# Editing a minibinder against XpsE

An arginine stands out at this site on XpsE, the type II secretion ATPase of Xanthomonas campestris: in the starting design, a 78-residue minibinder, acidic side chains cluster around it. All structures and binding effects described here are computed, and none is measured.

Target sequence: MEQRSAETRIVEALLERRRLKDTDLVRARQLQAESGMGLLALLGRLGLVSERDHAETCAEVLGLPLVDARQLGDTPPEMLPEVQGLSLRFLKQFHLCPVGERDGRLDLWIADPYDDYAIDAVRLATGLPLLLHVGLRSEIDDLIERWYG

Starting binder: MLTQQEKFLNAYEAVEDAAEELFERMVANGEDKNEALDELMEEVEELAKGSGLKSGLVEMIAKHYAKSRFKEKVFDYQ

Folding the sequences together gives this model.
């Protein structure tokens, strides 16, 4: 039995839960073939899957907790030196935000938790193990700008 | 002497700059997007070699990221 990718499992879950229409997926795959963009990113860009459905489905499929950005303060906590080297461009590119440290692990809020390259990039850049929480892209992007902008 | 993390972050910054520069050149000169992307991939390979990092994982991440960023810029431009 071949192991399906996280992205494939998330798309299938969106279809099963009727959060994505079959006809919209066909259109998105055609644009994917032309552009080479990631399928879930394209579905969000085209408005075919809402941010909330994206985040909730990612969290469920991957077994990750969801964030509640309303529980954060207005200023970032003091970050480990290894985290301070991450640039604003880096955070915005991957839609992920360091929010703290817990038990020697970097507490990281992420919009696209299936993006293994982005997660591996954070591990390489910081040398830290990660704790992931899934959040809405718009809320994560707003947090990045408020805290590190 | 730079740490491995610092070397990775410097290479990441160089990859970002290369992707931006090649995209701008493509637009300015009316170049084919696939040819510009191929050139970017060659430049990223050279950047990875010059970084002092010898991990194939670092090269693979840099190529994936550069390609993804370039394609997003092309999509947004069109």
């Amino acid at each position: 039995m071949e192991q399906r990718s996280a992205e494939t499992r998330i798309v299938e879950a969106l279809l099963e839960r009727r959060r994505l229409k079959d006809t919209d997926l066909v259109r998105a795959r055609q644009l994917q073939a032309e552009s080479g963009m990631g399928l879930l990113a394209l579905l969000g860009r085209l408005g075919l899957v809402s941010e909330r459905d994206h985040a909730e489905t990612c969290a469920e499929v991957l077994g990750l907790p969801l964030v509640d950005a309303r529980q954060l303060g207005d200023t970032p906590p003091e970050m480990l030196p290894e985290v301070q080297g991450l640039s604003l461009r880096f955070l915005k590119q991957f839609h992920l935000c360091p929010v703290g440290e817990r038990d020697g692990r970097l507490d990281l809020w992420i919009a696209d938790p299936y993006d293994d390259y982005a997660i591996d990039a954070v591990r390489l850049a910081t040398g830290l193990p990660l704790l992931l929480h899934v959040g809405l892209r718009s809320e994560i992007d707003d947090l990045i700008e408020r805290w590190y902008g | 002497m730079l740490t491995q993390q610092e070397k990775f972050l410097n290479a990441y910054e160089a990859v970002e700059d290369a992707a931006e520069e090649l995209f701008e050149r493509m637009v300015a000169n009316g170049e084919d997007k696939n040819e510009a992307l191929d050139e970017l991939m060659e430049e990223v390979e050279e950047l990875a070699k010059g970084s002092g990092l010898k991990s194939g994982l670092v090269e693979m991440i840099a190529k994936h990221y550069a390609k993804s960023r370039f394609k997003e810029k092309v999509f947004d431009y069109q």

Each step edits the reference, the best design so far, and is compared with it. Edits always name binder residues.

## Step 1: Y65I

Does the Y65I variant retain less affinity for the target than the starting reference?

Prediction: Yes, far less. On binder helix 3, Y65 rests against target Q93 and F94; with isoleucine, the binder has no reliable pose. The shorter, branched side chain probably cannot replace the ring's reach and broad face.

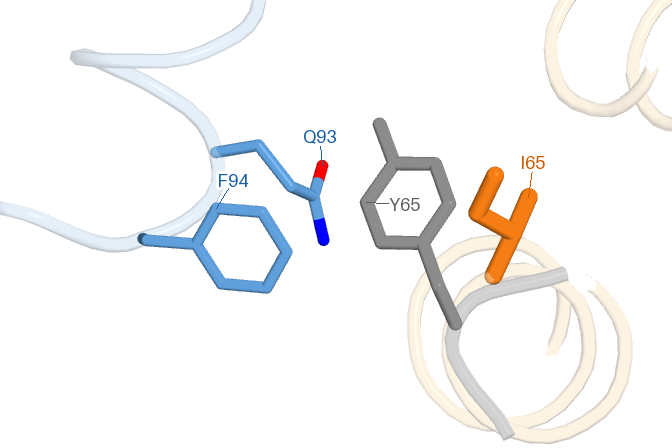
Y65I overlaid on the earlier pose, with the old side chain gray, the new one orange, and target Q93 and F94 blue. Each close-up shows one of several predicted models, with close polar atoms joined by dashes; the description keeps to bonds found in a majority of the models.

## Step 2: Q5F/E72D

Does Q5F/E72D weaken or strengthen the association with the target?

Prediction: It weakens it greatly. Binder Q5, on helix 1, lies against target A125 and T126, while binder E72, on helix 3, has no steady partner. The variant cannot be placed confidently, and neither edit can be blamed alone.

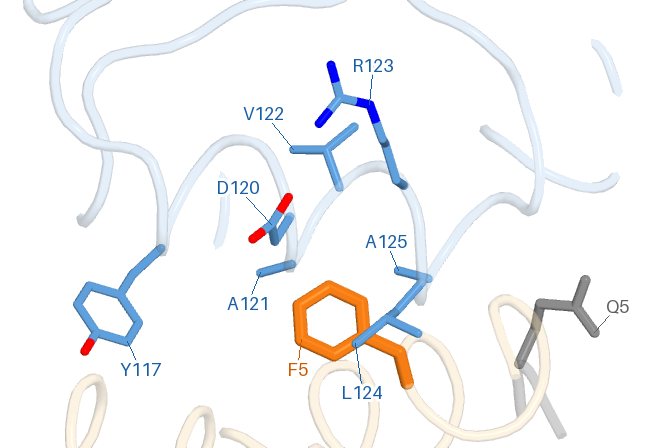
Q5F overlaid on the earlier pose, near target A121, L124 and A125.

## Step 3: L57Q

Any binding penalty from L57Q?

Prediction: Yes, a large one. Binder L57, on helix 3, meets target L124, leucine against leucine. Neutral, polar glutamine may give up that nonpolar contact without offering a replacement, and no dependable pose emerges.

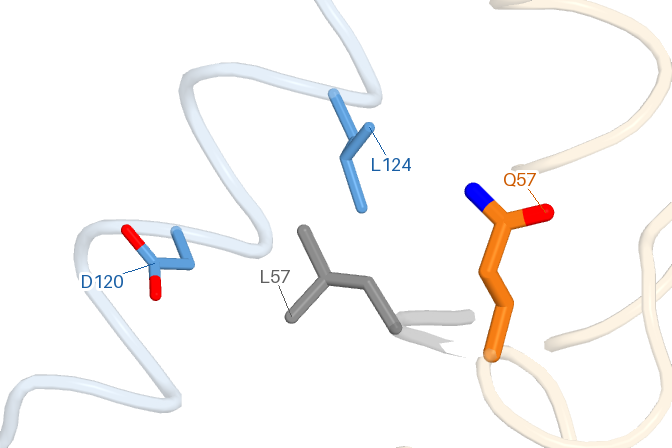
L57Q overlaid on the earlier pose, beside target D120 and L124.

## Step 4: Q5I/I61Q

If we swap in Q5I/I61Q, does the binder hold onto the target any differently?

Prediction: Yes, it loses much of its hold. The edits alter both the helix 1 contact with target A125 and T126 and the helix 3 contact between binder I61 and target D120. The resulting pose is uncertain, and either edit could be responsible.

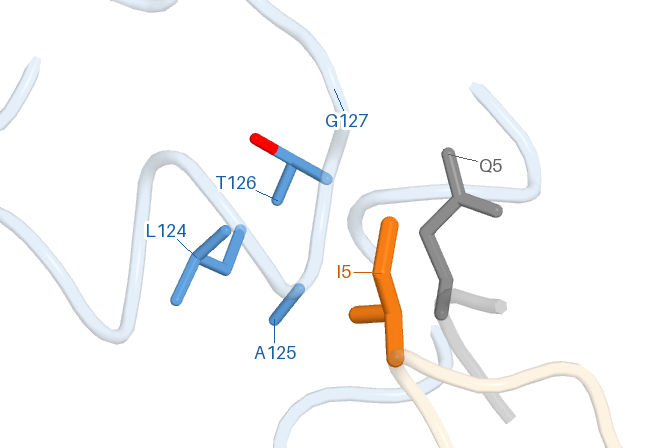
Q5I with target L124, A125, T126 and G127.

## Step 5: L9F/F75E

Is binding lost with L9F/F75E?

Prediction: Yes, it declines sharply. Binder L9, on helix 1, touches target G85 and A125, and binder F75, on helix 3, covers target M37 and L42. The variant finds no convincing pose. Crowding at the first site or charge on the greasy second site could explain this.

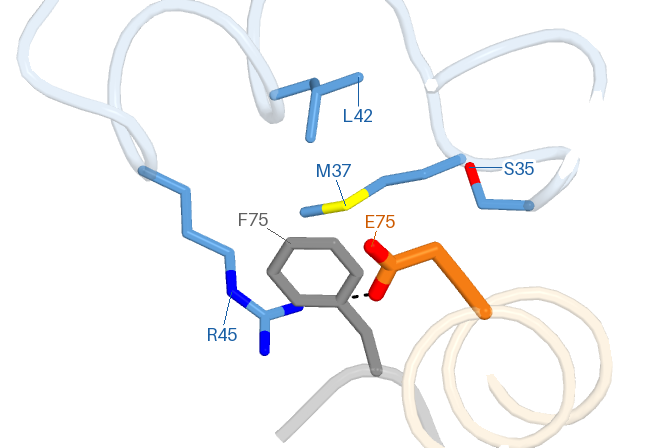
F75E with target S35, M37, L42 and R45.

## Step 6: D76Y

Does the D76Y variant retain less affinity than the reference?

Prediction: Yes, it retains less. Near the end of helix 3, binder D76 forms a salt bridge with target R45. Tyrosine cannot supply the negative charge, which may be why the binder's placement becomes uncertain.

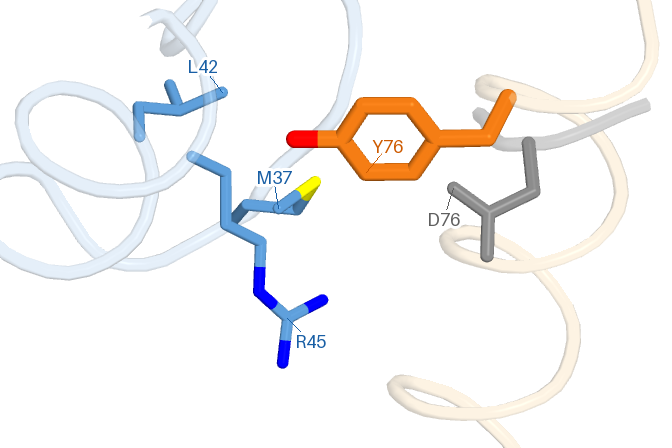
D76Y with target M37, L42 and R45.

## Step 7: L57W

Does L57W weaken or strengthen the association?

Prediction: It weakens it. Tryptophan keeps a hydrophobic group at the position facing target L124, yet no trustworthy pose results. Its rigid rings may be too bulky to sit where leucine does. The starting design remains the reference.

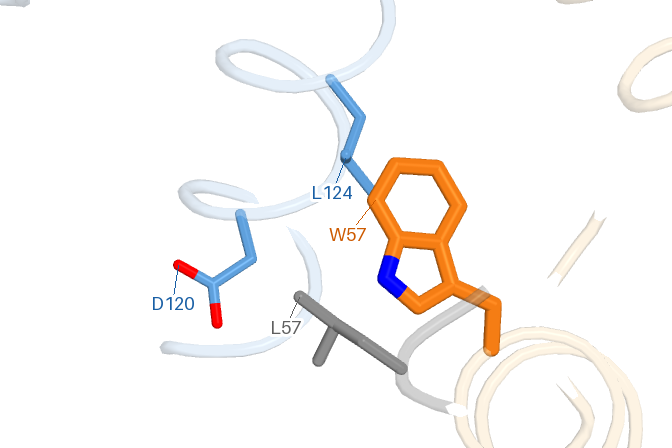
L57W overlaid on the earlier pose, beside target D120 and L124.

## Step 8: L57K/M60E

Any binding penalty from L57K/M60E?

Prediction: None; it is a large bonus. Binder position 57 trades packing against target L124 for a salt bridge with target D120. Nearby on helix 3, E60 leans on target Y117 as methionine did. The new charge pair is a plausible cause, since neither glutamine nor tryptophan can form it, but the two edits are not tested separately.

Elsewhere, binder L9 reaches target S87, binder H64 meets target F94, and binder K33 hydrogen-bonds to the backbone of target E34. Binder Q5 and F8 let go of target A125 and A121, respectively. This variant becomes the reference.

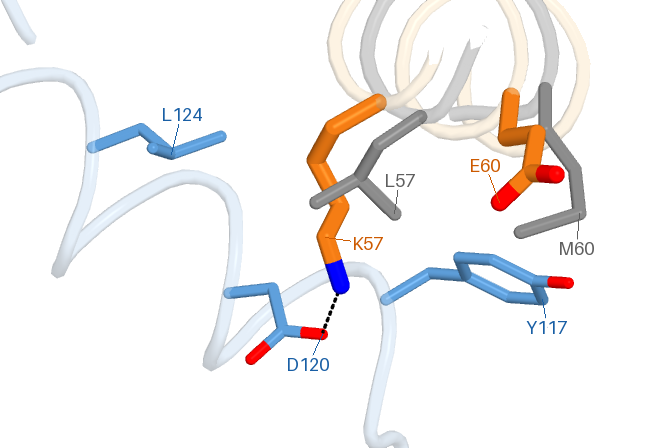
L57K/M60E with target Y117, D120 and L124.

## Step 9: E72T

If we swap in E72T, does the binder hold on any differently?

Prediction: Yes, it holds on better. In the current reference, binder E72 has a salt bridge to target R45 and a hydrogen bond to target Q93. Threonine drops the bridge but keeps the hydrogen bond, and binder S68 gains a backbone hydrogen bond with the same glutamine. A shorter side chain may let helix 3 settle more comfortably there. E72T is carried forward.

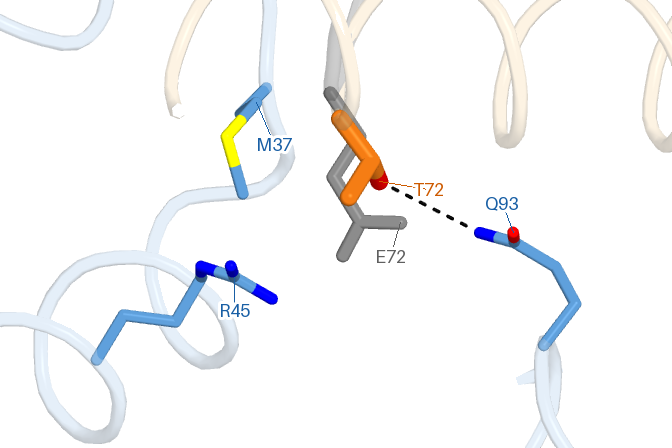
E72T with target M37, R45 and Q93.

## Step 10: R69F

Is binding lost with R69F?

Prediction: No, it is roughly preserved. Binder R69, on helix 3, lies against target R89 and Q93, bringing like charges close. Phenylalanine keeps the packing without the repulsion, and binder F75 picks up target L31. The contacts do not explain why no gain follows. The reference keeps R69.

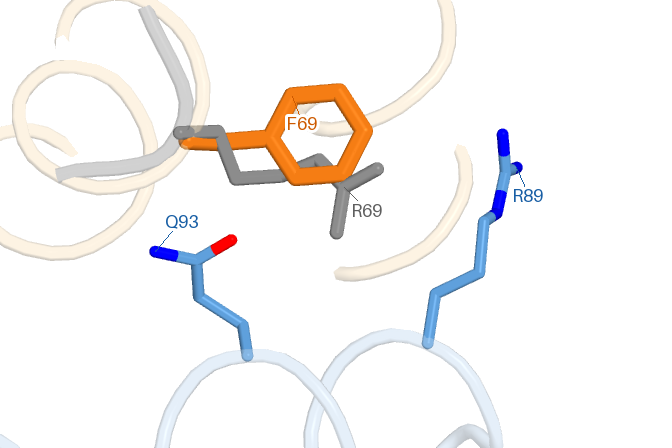
R69F with target R89 and Q93.

## Step 11: K33N/D76V

Does the K33N/D76V variant retain less affinity than the reference?

Prediction: Yes, much less. On binder helix 2, asparagine loses lysine's hydrogen bond to the backbone of target E34. Valine only grazes target R45, where aspartate made a salt bridge. Binder Y12 also loses its hydrogen bond to the backbone of target A121, although binder F8 regains contact there. The result agrees with step 6, but both edits may contribute.

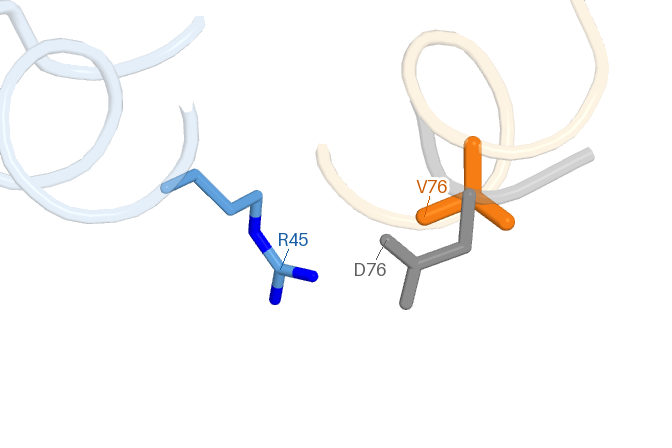
D76V with target R45.

## Step 12: I61L/F75E

Does I61L/F75E weaken or strengthen the association?

Prediction: It weakens it severely. Binder F75 lies across target M37, L42 and R45, whereas glutamate finds no lasting contact. Binder position 61 keeps target D120 but exchanges A121 for Y117. The pose shifts: binder F8 gains target A121, while binder Y12, E16 and D17 lose polar links to target A121, S87 and R89, respectively. As in step 5, F75E is a suspect, though it is not isolated.

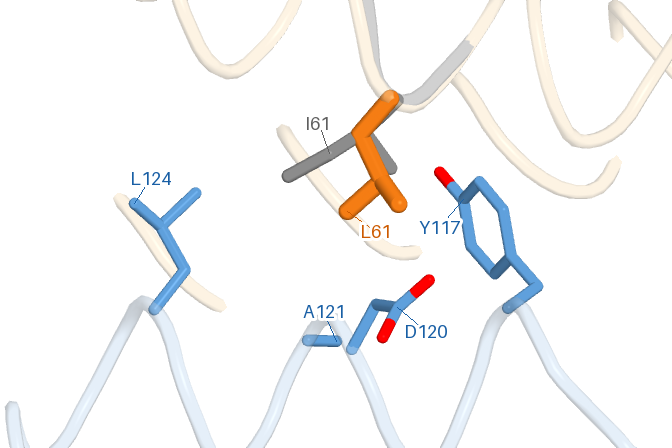
I61L with target Y117, D120, A121 and L124, the old binder overlaid on the new pose.

## Step 13: E20K/I61Y

Any binding penalty from E20K/I61Y?

Prediction: Yes, a heavy one. Binder E20, on helix 1, just brushes target R89, and binder I61 sits against target D120 and A121. Lysine may repel the arginine, and tyrosine may overfill isoleucine's space. Without a reliable pose, both remain guesses.

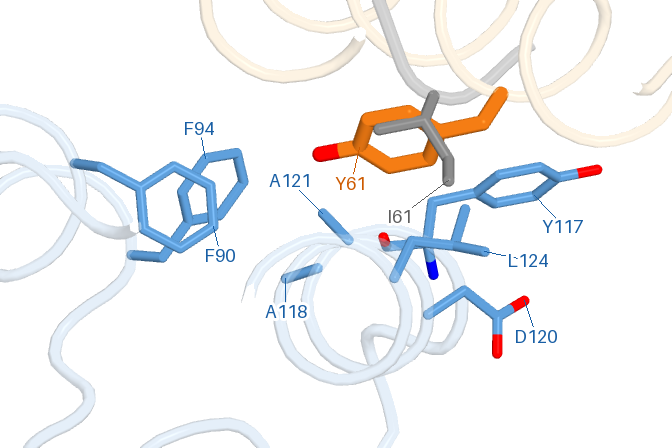
I61Y among target residues including F90, F94, Y117, D120 and A121.

## Step 14: F8I/K71L

If we swap in F8I/K71L, does the binder hold on any differently?

Prediction: Yes, its hold improves. On binder helix 1, isoleucine keeps phenylalanine's contacts with target L124 and A125. On helix 3, leucine gives up a hydrogen bond to the backbone of target G36 but still touches it and adds target M37. Binder E20 also settles against target R89. Compact nonpolar side chains may suit both patches, though their separate contributions are unknown. Both edits enter the reference.

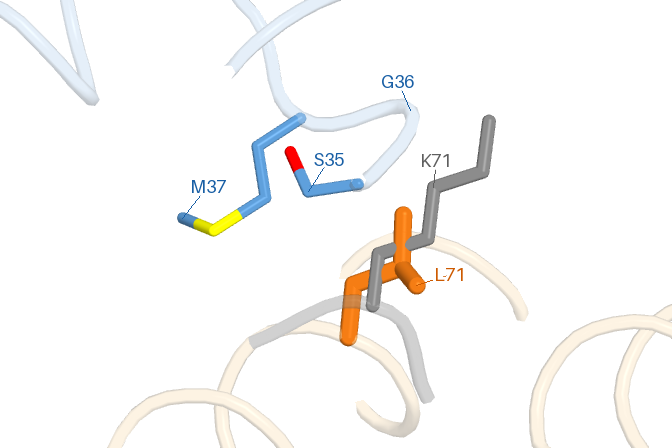
K71L with target S35, G36 and M37.

## Step 15: Q4K/N34D

Is binding lost with Q4K/N34D?

Prediction: No, it stays about the same. Binder positions 4, on helix 1, and 34, on helix 2, have no steady target contact before or after, so the added charges probably have little to act on. The reference is unchanged.

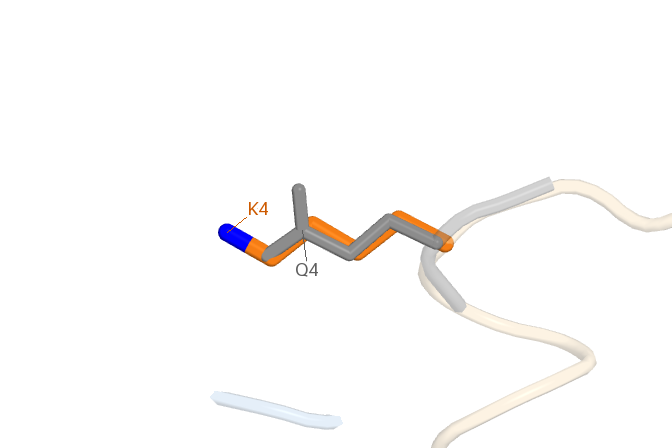
Q4K, with no target residue near enough to draw.

## Step 16: I8F/A36V

Does the I8F/A36V variant retain less affinity than the reference?

Prediction: Yes, it retains less. The restored phenylalanine still meets target L124 and A125, and binder position 36, on helix 2, has no steady partner either way. However, binder Y12, E20 and I61 lose packing with target A125, R89 and L124, respectively. The larger ring may displace its neighbours, or valine may disturb the binder's fold. Neither edit is kept.

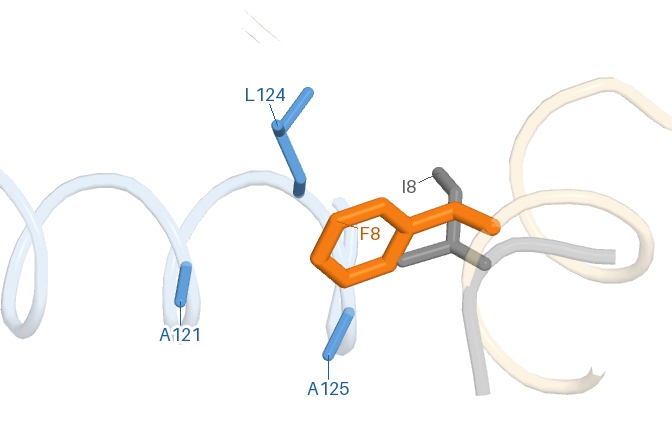
I8F with target A121, L124 and A125.

## The resulting design

The best design comes from step 14 and carries F8I/L57K/M60E/K71L/E72T. It is predicted to bind far better than the start, with a confidently modelled interface.

Final binder: MLTQQEKILNAYEAVEDAAEELFERMVANGEDKNEALDELMEEVEELAKGSGLKSGKVEEIAKHYAKSRFLTKVFDYQ

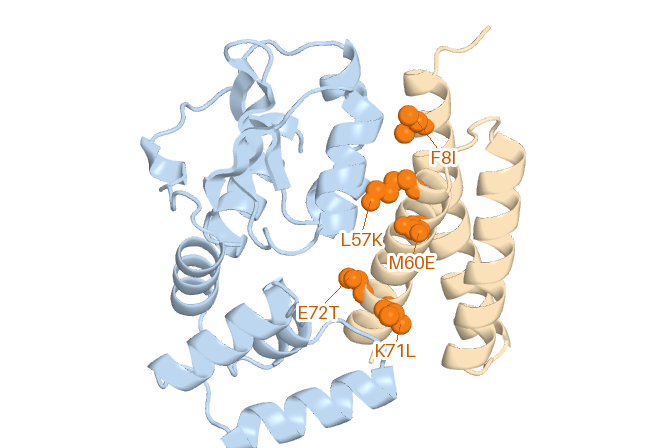
The final complex, with the target pale blue, the binder pale orange, and side chains that differ from the start as orange spheres.

## What this target wants

The predictions favor opposite charges facing the target's charged residues: binder E16, D17 and E20 around target R89, binder D76 at target R45, and binder K57 at target D120. That lysine arrives together with binder E60, which ends up hydrogen-bonded to target Y117. Yet not every salt bridge is worth keeping: at binder position 72, a small polar threonine bonded to target Q93 is preferred to glutamate.

The favored design also places aromatic rings on the target's nonpolar patches: binder Y12 on target F90, A121 and A125, binder Y65 on target F90 and F94, and binder F75 on target M37 and L42. Medium-sized aliphatic side chains fill in, with binder I8 and I61 beside target L124 and binder L71 beside target M37.

On the binder, the predictions argue against isoleucine at 65, glutamine or tryptophan at 57, and removing the charge at 76. More tentatively, because the evidence comes from paired edits, they discourage glutamate at 75 and replacing Q5 or I61.